The target is Peptidase M15 from Bacteroidota.

Target sequence: MNLSNNFNLTELLRSQTATRKRFDEQFDPGPQIIENLRALCSNILQPLREHLDLPLFISSGFRCARLNRAVGGAQKSQHLFGQAADLEAVVGITNRDIFEAIKTSELPFDQLIWEFGNEEEPSWVHVSFSERNRRQVIVVS

Starting minibinder sequence: SRYLKEALKYIKEARYTFIENPGNPAVRDAINKAKDNIKRYISEVPGIKPDSEDVAKELLDKFERALNAPTNKEALDLYFEAKRLHHEQFGR

Modelled complex:
């Protein structure tokens, strides 16, 4: 199922931890989660992908409760609701470039997080979309 | 663990080199350094959870297969599987 031109449901649900541990609910989210992922793709990921004109790697999308606990995610993580994705660069740019592109854009993000890494770039970029639209920018180190 | 952070550094370095020129000796060097840090994590860090050890062994297998993959697409697929797995298990 395509959520937008460049993003499909499978890559937003993919988790080798969930597969290995048999967290089957990870791969069968309810319709509200799917609609949240669609909104995240339509409002954030797809326009970002088109602006950069370079591929983006989704290291984490939706996380069911068991998966979120297993990976040490926050208890109220927006990943639990299909509202967030962790992004990494593939080619031609860095994770810093992704972070800066979202930060300086008009994209209607709720949270944008520089997650760990070093002085040059984060280990990944967390971005979320919800009706809150706080444009909250956070650095976690 | 610093070994997991060092492995991630070399995973990222191999990404750039691997995509642009998979025959470049620096690709092998970076992947080997990532493998070495994962090996040291397994052998030197006390009290590793069995789940983390299983994942680390899977990372080693994916890196070895990526180095020997017959096509660039297969190598990249294996490389990105490794990155996702590292992110989920060790994500700092």
């Amino acid at each position: 199922m395509n959520l937008s031109n460049n993003f499909n449901l499978t890559e937003l649900l993919r988790s080798q931890t969930a597969t290995r541990k048999r967290f089957d609910e990870q791969f069968d989210p309810g319709p509200q989660i799917i609609e949240n992922l669609r909104a995240l793709c339509s409002n954030i990921l797809q326009p970002l992908r088109e602006h950069l004109d370079l591929p983006l790697f989704i290291s984490s999308g939706f996380r069911c409760a068991r998966l979120n606990r297993a990976v040490g995610g926050a208890q109220k993580s927006q990943h639990l609701f299909g509202q967030a994705a962790d992004l990494e660069a593939v080619v031609g740019i860095t994770n810093r470039d992704i972070f800066e592109a979202i930060k300086t854009s008009e994209l209607p993000f709720d949270q944008l997080i520089w997650e760990f890494g070093n002085e040059e770039e984060p280990s990944w970029v967390h971005v979320s979309f919800s009706e809150r639209n706080r444009r909250q920018v956070i650095v976690v180190s | 663990s610093r070994y997991l952070k060092e492995a991630l550094k070399y995973i990222k370095e191999a990404r750039y080199t691997f995509i642009e020129n998979p025959g470049n000796p620096a690709v092998r060097d970076a992947i080997n350094k990532a493998k070495d840090n994962i090996k040291r994590y397994i052998s030197e860090v006390p009290g590793i959870k069995p789940d983390s050890e299983d994942v680390a062994k899977e990372l080693l297998d994916k890196f070895e297969r990526a180095l020997n993959a017959p096509t660039n697409k297969e190598a990249l697929d294996l490389y990105f599987e490794a990155k996702r797995l590292h992110h989920e298990q060790f994500g700092r």

All structures and binding outcomes described here are predictions from a computer model of the interface, not measurements.

The first step makes V55Q in helix 3 of the binder, and it ranks worse than the starting design. V55 only grazes the target's R20. Glutamine is longer and can form hydrogen bonds, but the model cannot place this variant reliably, so the contacts do not explain the drop. The starting design remains the parent, the best design so far, on which the next edit is made.

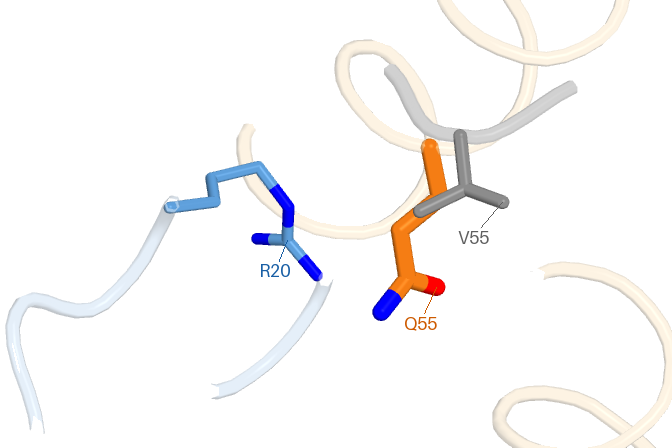
The binder's V55Q edit beside target R20, with the old side chain in gray, the new one in orange and the target in blue. In every panel, a dashed line is a polar contact in that particular model; the text follows the consensus of the predictions, so the two can differ.

The next step pairs R15E in helix 1 with F80Y in helix 4, a combination the calculation disfavors. In the parent, R15 lies against target A89 and hydrogen bonds to its backbone, while F80 rests on target F57 and V90. The variant has no dependable pose. Glutamate cannot donate arginine's hydrogen bond, and tyrosine brings a hydroxyl to a nonpolar patch, but either edit could be responsible. Neither is kept.

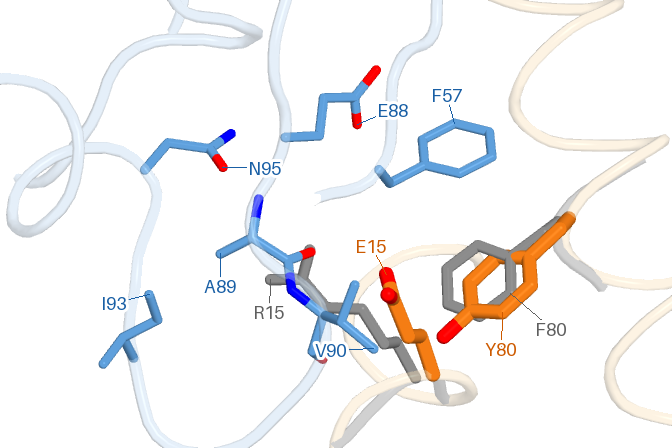
R15E and F80Y on the binder, shown with target F57, E88, A89, V90, I93 and N95.

E81L, in helix 4, is predicted to be deleterious. The parent's glutamate makes only glancing contact with target Q16, and the leucine variant's placement is uncertain. One possibility is that a nonpolar side chain is a poor neighbor for the target's polar amide.

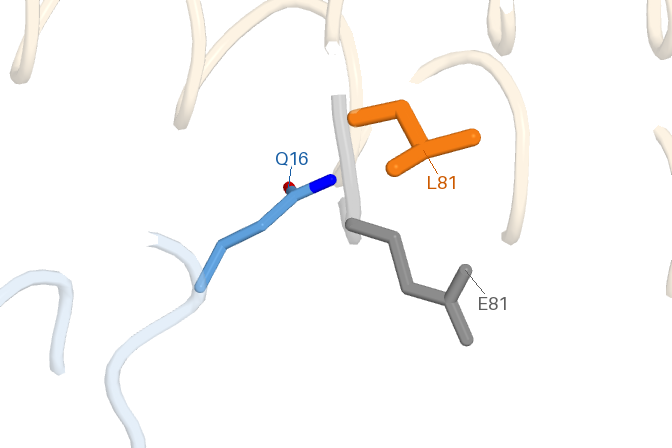
The binder's E81L edit next to target Q16.

R84W, on the same helix, is computed to be unfavorable. R84 lies against target R14 and F57, bringing two positive charges close together. Tryptophan removes that repulsion, yet no trustworthy pose emerges. Its large, rigid ring system may fit poorly enough to outweigh any relief.

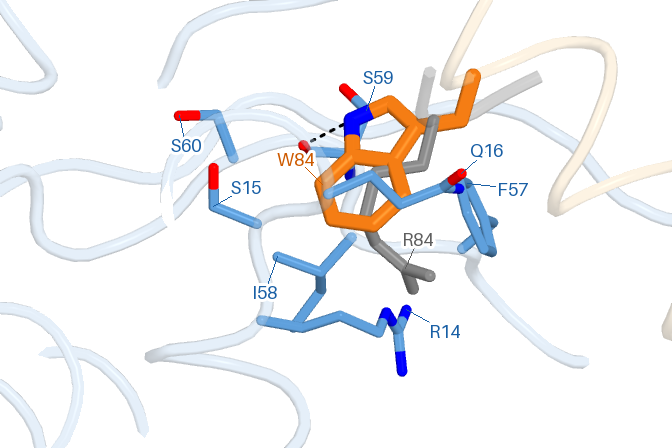
R84W on the binder, with target R14 to Q16 and F57 to S60.

In helix 1, Y16N ranks worse than the parent. The tyrosine just brushes I93 and T94 in a target loop. Asparagine has less reach and no aromatic surface, which may matter here, but the slight original contact and the variant's unresolved pose leave the cause open.

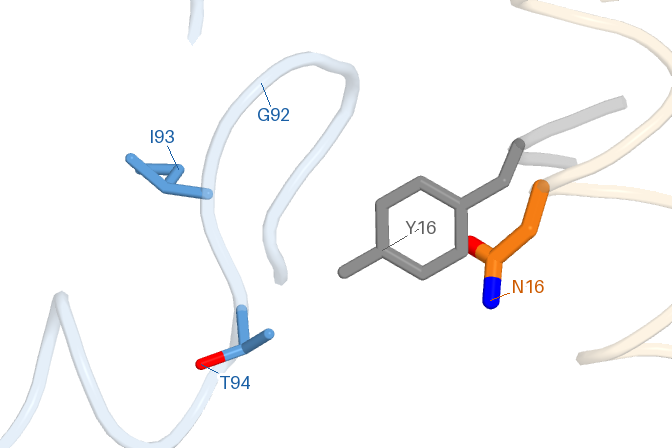
The binder's Y16N edit alongside target G92, I93 and T94.

F80M is tried next and is disfavored by the calculation. The phenylalanine it replaces covers a hydrophobic patch formed by target F57 and V90. Methionine is also nonpolar, but it is flexible and lacks a flat face. Although the variant cannot be positioned with confidence, the result suggests that shape matters here as well as hydrophobicity.

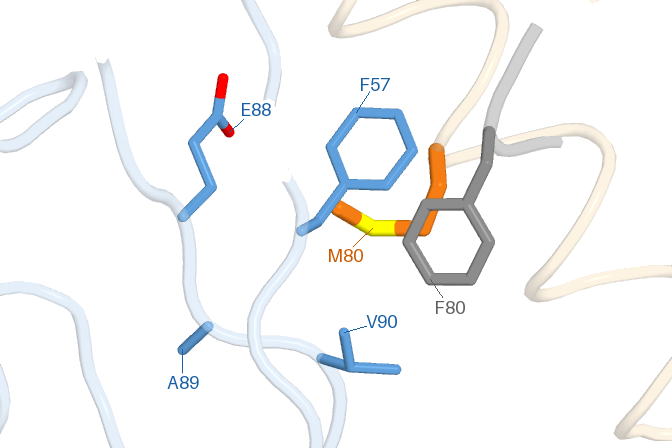
F80M on the binder, with target F57, E88, A89 and V90.

Further along helix 4, L85Y is predicted to be deleterious. L85 sits against Q16, in a helix of the target, a reminder that a polar residue also offers carbon atoms for packing. Tyrosine may be too bulky for this spot, though there is no reliable structure in which to check.

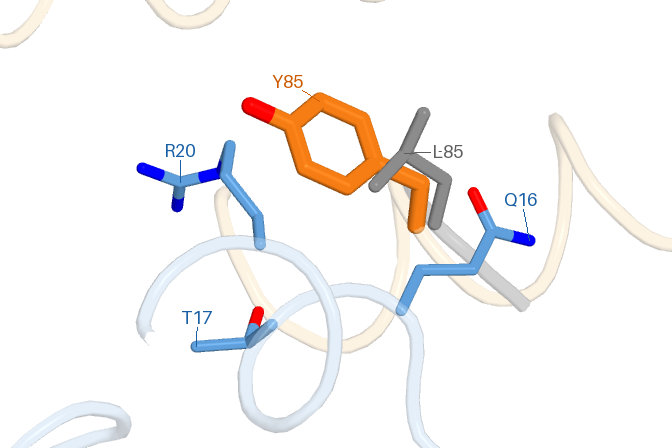
The binder's L85Y edit near target Q16, T17 and R20.

L85H, at the same position, also ranks worse. Histidine is smaller than tyrosine and could in principle hydrogen bond to target Q16, but the model again settles on no clear arrangement. Taken together, these edits suggest that leucine's aliphatic surface suits the site better than a ring with polar atoms.

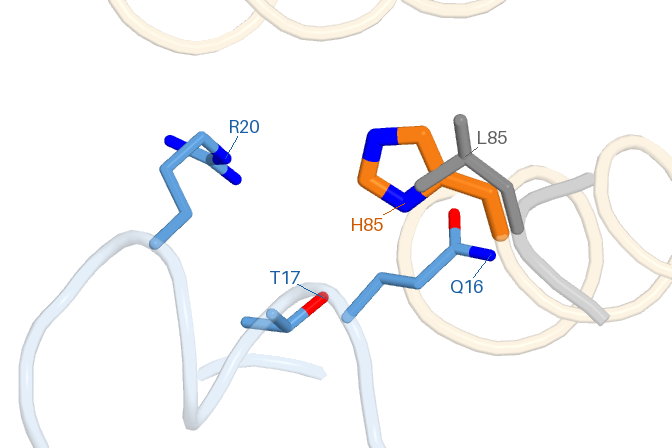
The binder's L85H edit near target Q16, T17 and R20.

The following step combines Y16L and E88Y on the binder and is computed to be unfavorable. Y16 has only its light contact with target I93 and T94. The binder's E88, in helix 4, is much more engaged: it hydrogen bonds to the target's S15 and T17 side chains and Q16 and T17 backbone, and lies against target S15 and V71. A carboxylate suits such a cluster of donors, and tyrosine is unlikely to reproduce it. That is a plausible cause, but the pose is uncertain and the edits are not separated.

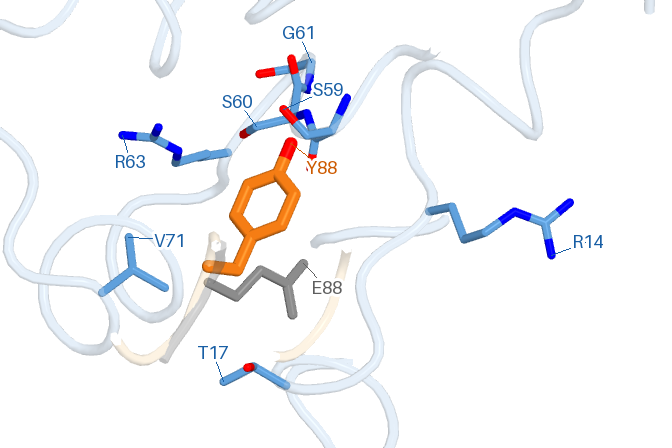
The binder's E88Y edit, with the variant laid onto the parent's pose, among target residues including R14, T17, S59 and V71.

With E58F in helix 3, the design ranks worse. E58 only skims target Q16, and the phenylalanine variant has no well-defined placement, so the contacts offer little explanation. The parent is still the starting design.

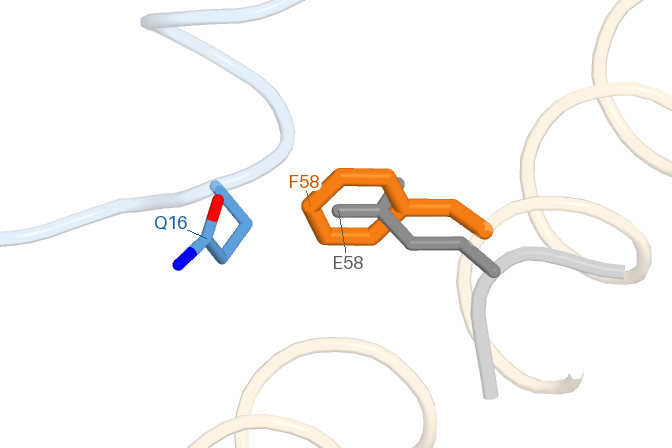
E58F on the binder, beside target Q16.

R84Q, in helix 4, is favored by the calculation. Glutamine keeps arginine's packing against target R14 and F57 without placing a positive charge beside R14. Its amide also hydrogen bonds to the backbone of target R14 and S59 and to the side chain of target Q16. Since tryptophan removes the charge too and ranks worse, the benefit probably depends on a neutral side chain that also fits and satisfies these polar groups. The R84Q variant becomes the parent.

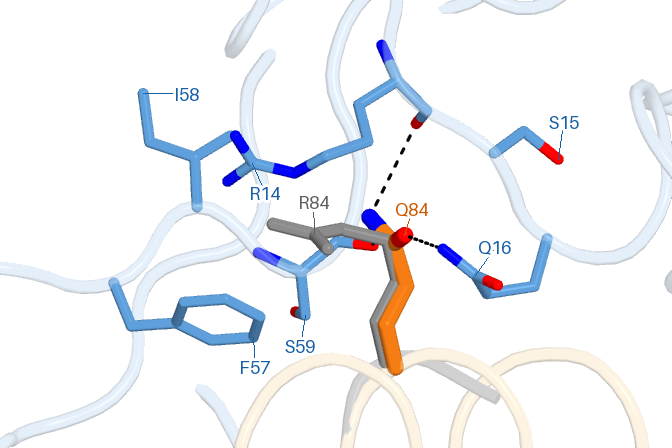
The binder's R84Q edit, with target R14, S15, Q16, F57, I58 and S59.

At the neighboring position, K83L ranks far better than this new parent. K83 forms a salt bridge with the target's E88. Leucine gives that up and packs against target F57 and E88, both on strands. Exposed salt bridges often contribute little because water competes for both charges, so extending the hydrophobic contact around F57 may be worth more.

Other binder contacts appear as well: K12 hydrogen bonds to the backbone of target S123, R15 meets target V90, and E58 meets target R20. K83L is carried forward with R84Q.

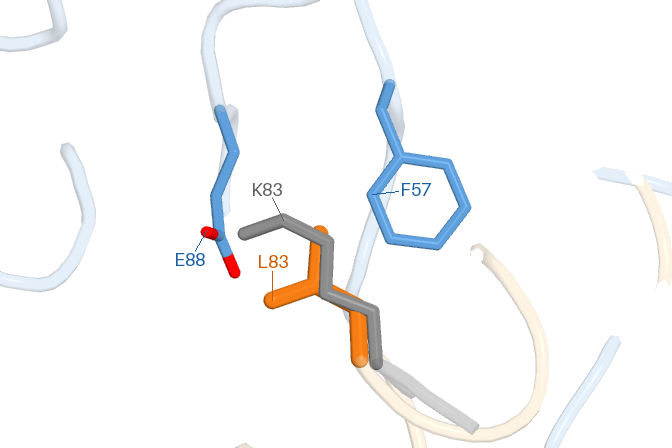
K83L on the binder, with target F57 and E88.

Y16K, in helix 1, is predicted to be deleterious. In the current parent, Y16 rests on target V91, whereas lysine finds no lasting partner. The binder's R15 also loses its packing against target A89 and V90, and L83 parts from target F57. As with asparagine earlier, the result suggests that this largely nonpolar loop prefers tyrosine's broad ring.

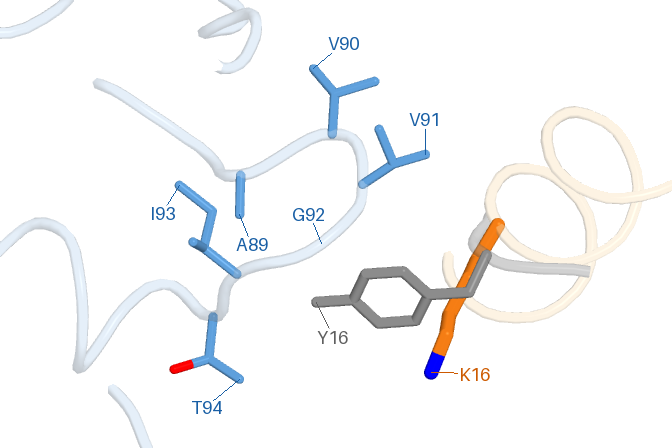
The binder's Y16K edit beside target residues A89 to T94.

R92T, in the loop at the binder's C terminus, is disfavored by the calculation. Despite lying near the positive charge of target R63, R92 hydrogen bonds to the backbone of target V71 and G72 and leans on target F116. The shorter threonine manages only a faint contact with target W124. The R15 and L83 packing contacts lost in the previous step disappear here too. Relieving a repulsion apparently does not make up for the lost reach, and R92 stays.

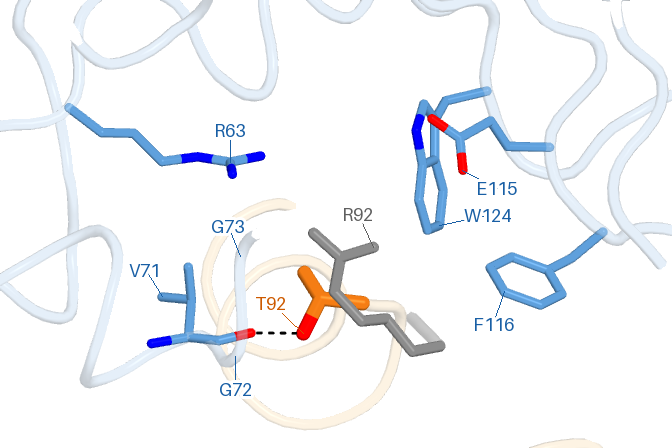
R92T on the binder, with target residues including R63, V71, G72, F116 and W124.

Made together, the binder edits D51E and E88S rank far worse than the parent. D51, in helix 3, forms salt bridges with target R20 and K21, while the binder's E88 hydrogen bonds to the target's S15 to T17 segment. Glutamate at 51 keeps the charge but extends it further, and serine at 88 is uncharged and probably too short to span the donors. The model finds no convincing pose. Both variants that replace the binder's E88 fare poorly, which points to its importance, but each carries another edit.

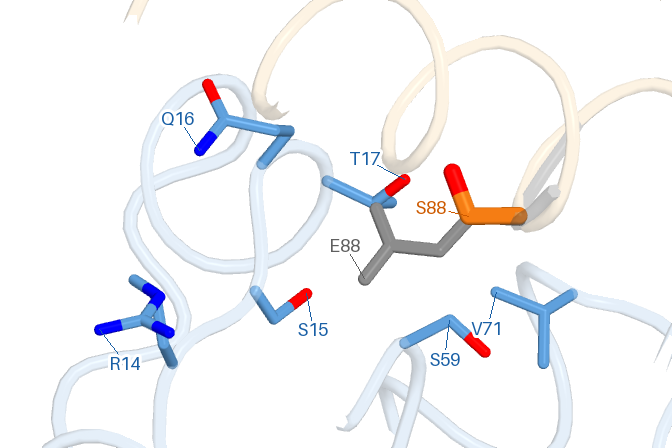
The binder's E88S edit, with the variant laid onto the parent's pose, among target R14 to T17, S59 and V71.

Back at the C terminus, R92Y is computed to be strongly unfavorable. Tyrosine retains contact with target F116 but lacks arginine's hydrogen bonds to the backbone of target V71 and G72. Elsewhere, the binder's R15 stops packing against target A89 and V90, and E58 leaves target R20. Touching F116 therefore seems insufficient, and a long, flexible polar side chain may fit best. The contacts do not make clear why the penalty is larger than for threonine.

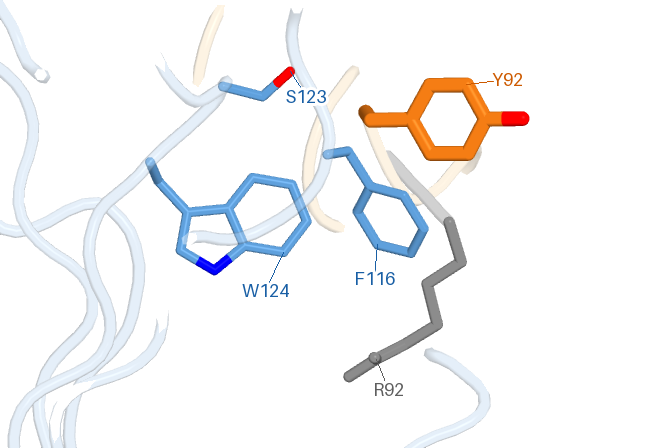
The binder's R92Y edit, with the parent laid onto the new pose, near target F116, S123 and W124.

In helix 1, L8K and R15V are made together and are predicted to be strongly beneficial. L8 hardly reaches target S123, but K8 hydrogen bonds to its backbone and forms a salt bridge with the target's E88. V15 gives up arginine's contacts with target A89 and keeps a compact nonpolar contact with target V90.

The binder's K12 also trades its bond to target S123 for a salt bridge with target E88, so helix 1 now supplies the positive charge that K83 once offered this glutamate. Binder Q84 gains packing against target S15, and R92 gains a backbone hydrogen bond with target S123, while D51 and E58 lose their contacts with target R20. The new charge pairing may explain the gain, but neither edit is tested alone, and both are kept.

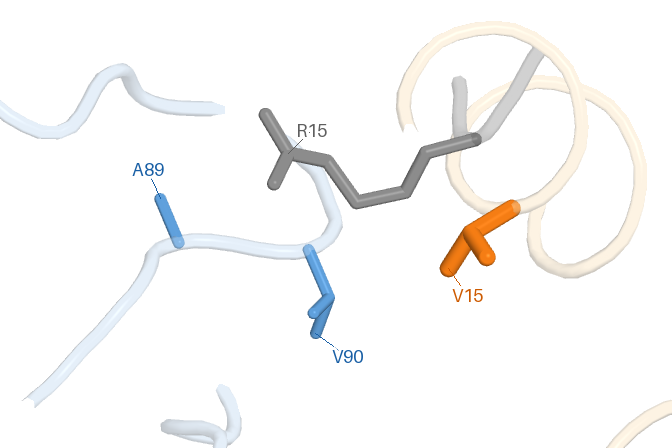
R15V on the binder, beside target A89 and V90.

The best design overall carries L8K, R15V, K83L and R84Q. It ranks far better than the start, and its interface is predicted with confidence.

Final sequence: SRYLKEAKKYIKEAVYTFIENPGNPAVRDAINKAKDNIKRYISEVPGIKPDSEDVAKELLDKFERALNAPTNKEALDLYFEALQLHHEQFGR

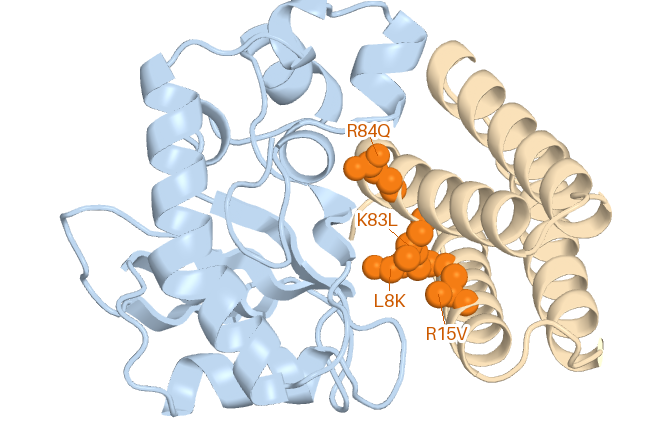
The whole final complex, with the target in pale blue, the binder in pale orange and the side chains that differ from the start as orange spheres.

The predictions favor a binder whose helix 4 matches a polar region and a nonpolar region of this target. For the polar one, they favor glutamine at binder position 84, bonding to the backbone of target R14, Q16 and S59, and retain glutamate at 88, accepting hydrogen bonds from target S15 to T17. Leucine at 85 and glutamate at 81 lie against target Q16. The binder's H87, never edited, bonds to target D86 and contacts S59 and W124. For the nonpolar region, the preference is phenylalanine at 80, over target F57 and V90, and leucine at 83, against F57.

On helix 1, the favored design covers the target's A89 to I93 loop with V15, Y16 and I19, and pairs the target's E88 with lysines at 8 and 12. On helix 3, D51 pairs with target K21 and K62 bonds to target Q16. Arginine is preferred at binder position 92, beside target F116, although its hydrogen bond partners shift between designs. The support for positions 8, 15, 51 and 88 comes only from paired edits, and that for 12, 19 and 62 only from modelled contacts.

The calculations argue against arginine or tryptophan at binder position 84, lysine at 83, methionine at 80, polar rings at 85, asparagine or lysine at 16, and threonine or tyrosine at 92. They also caution against treating lightly engaged positions as free to change, since glutamine at 55 and the hydrophobic replacements tried at 58 and 81 all rank worse.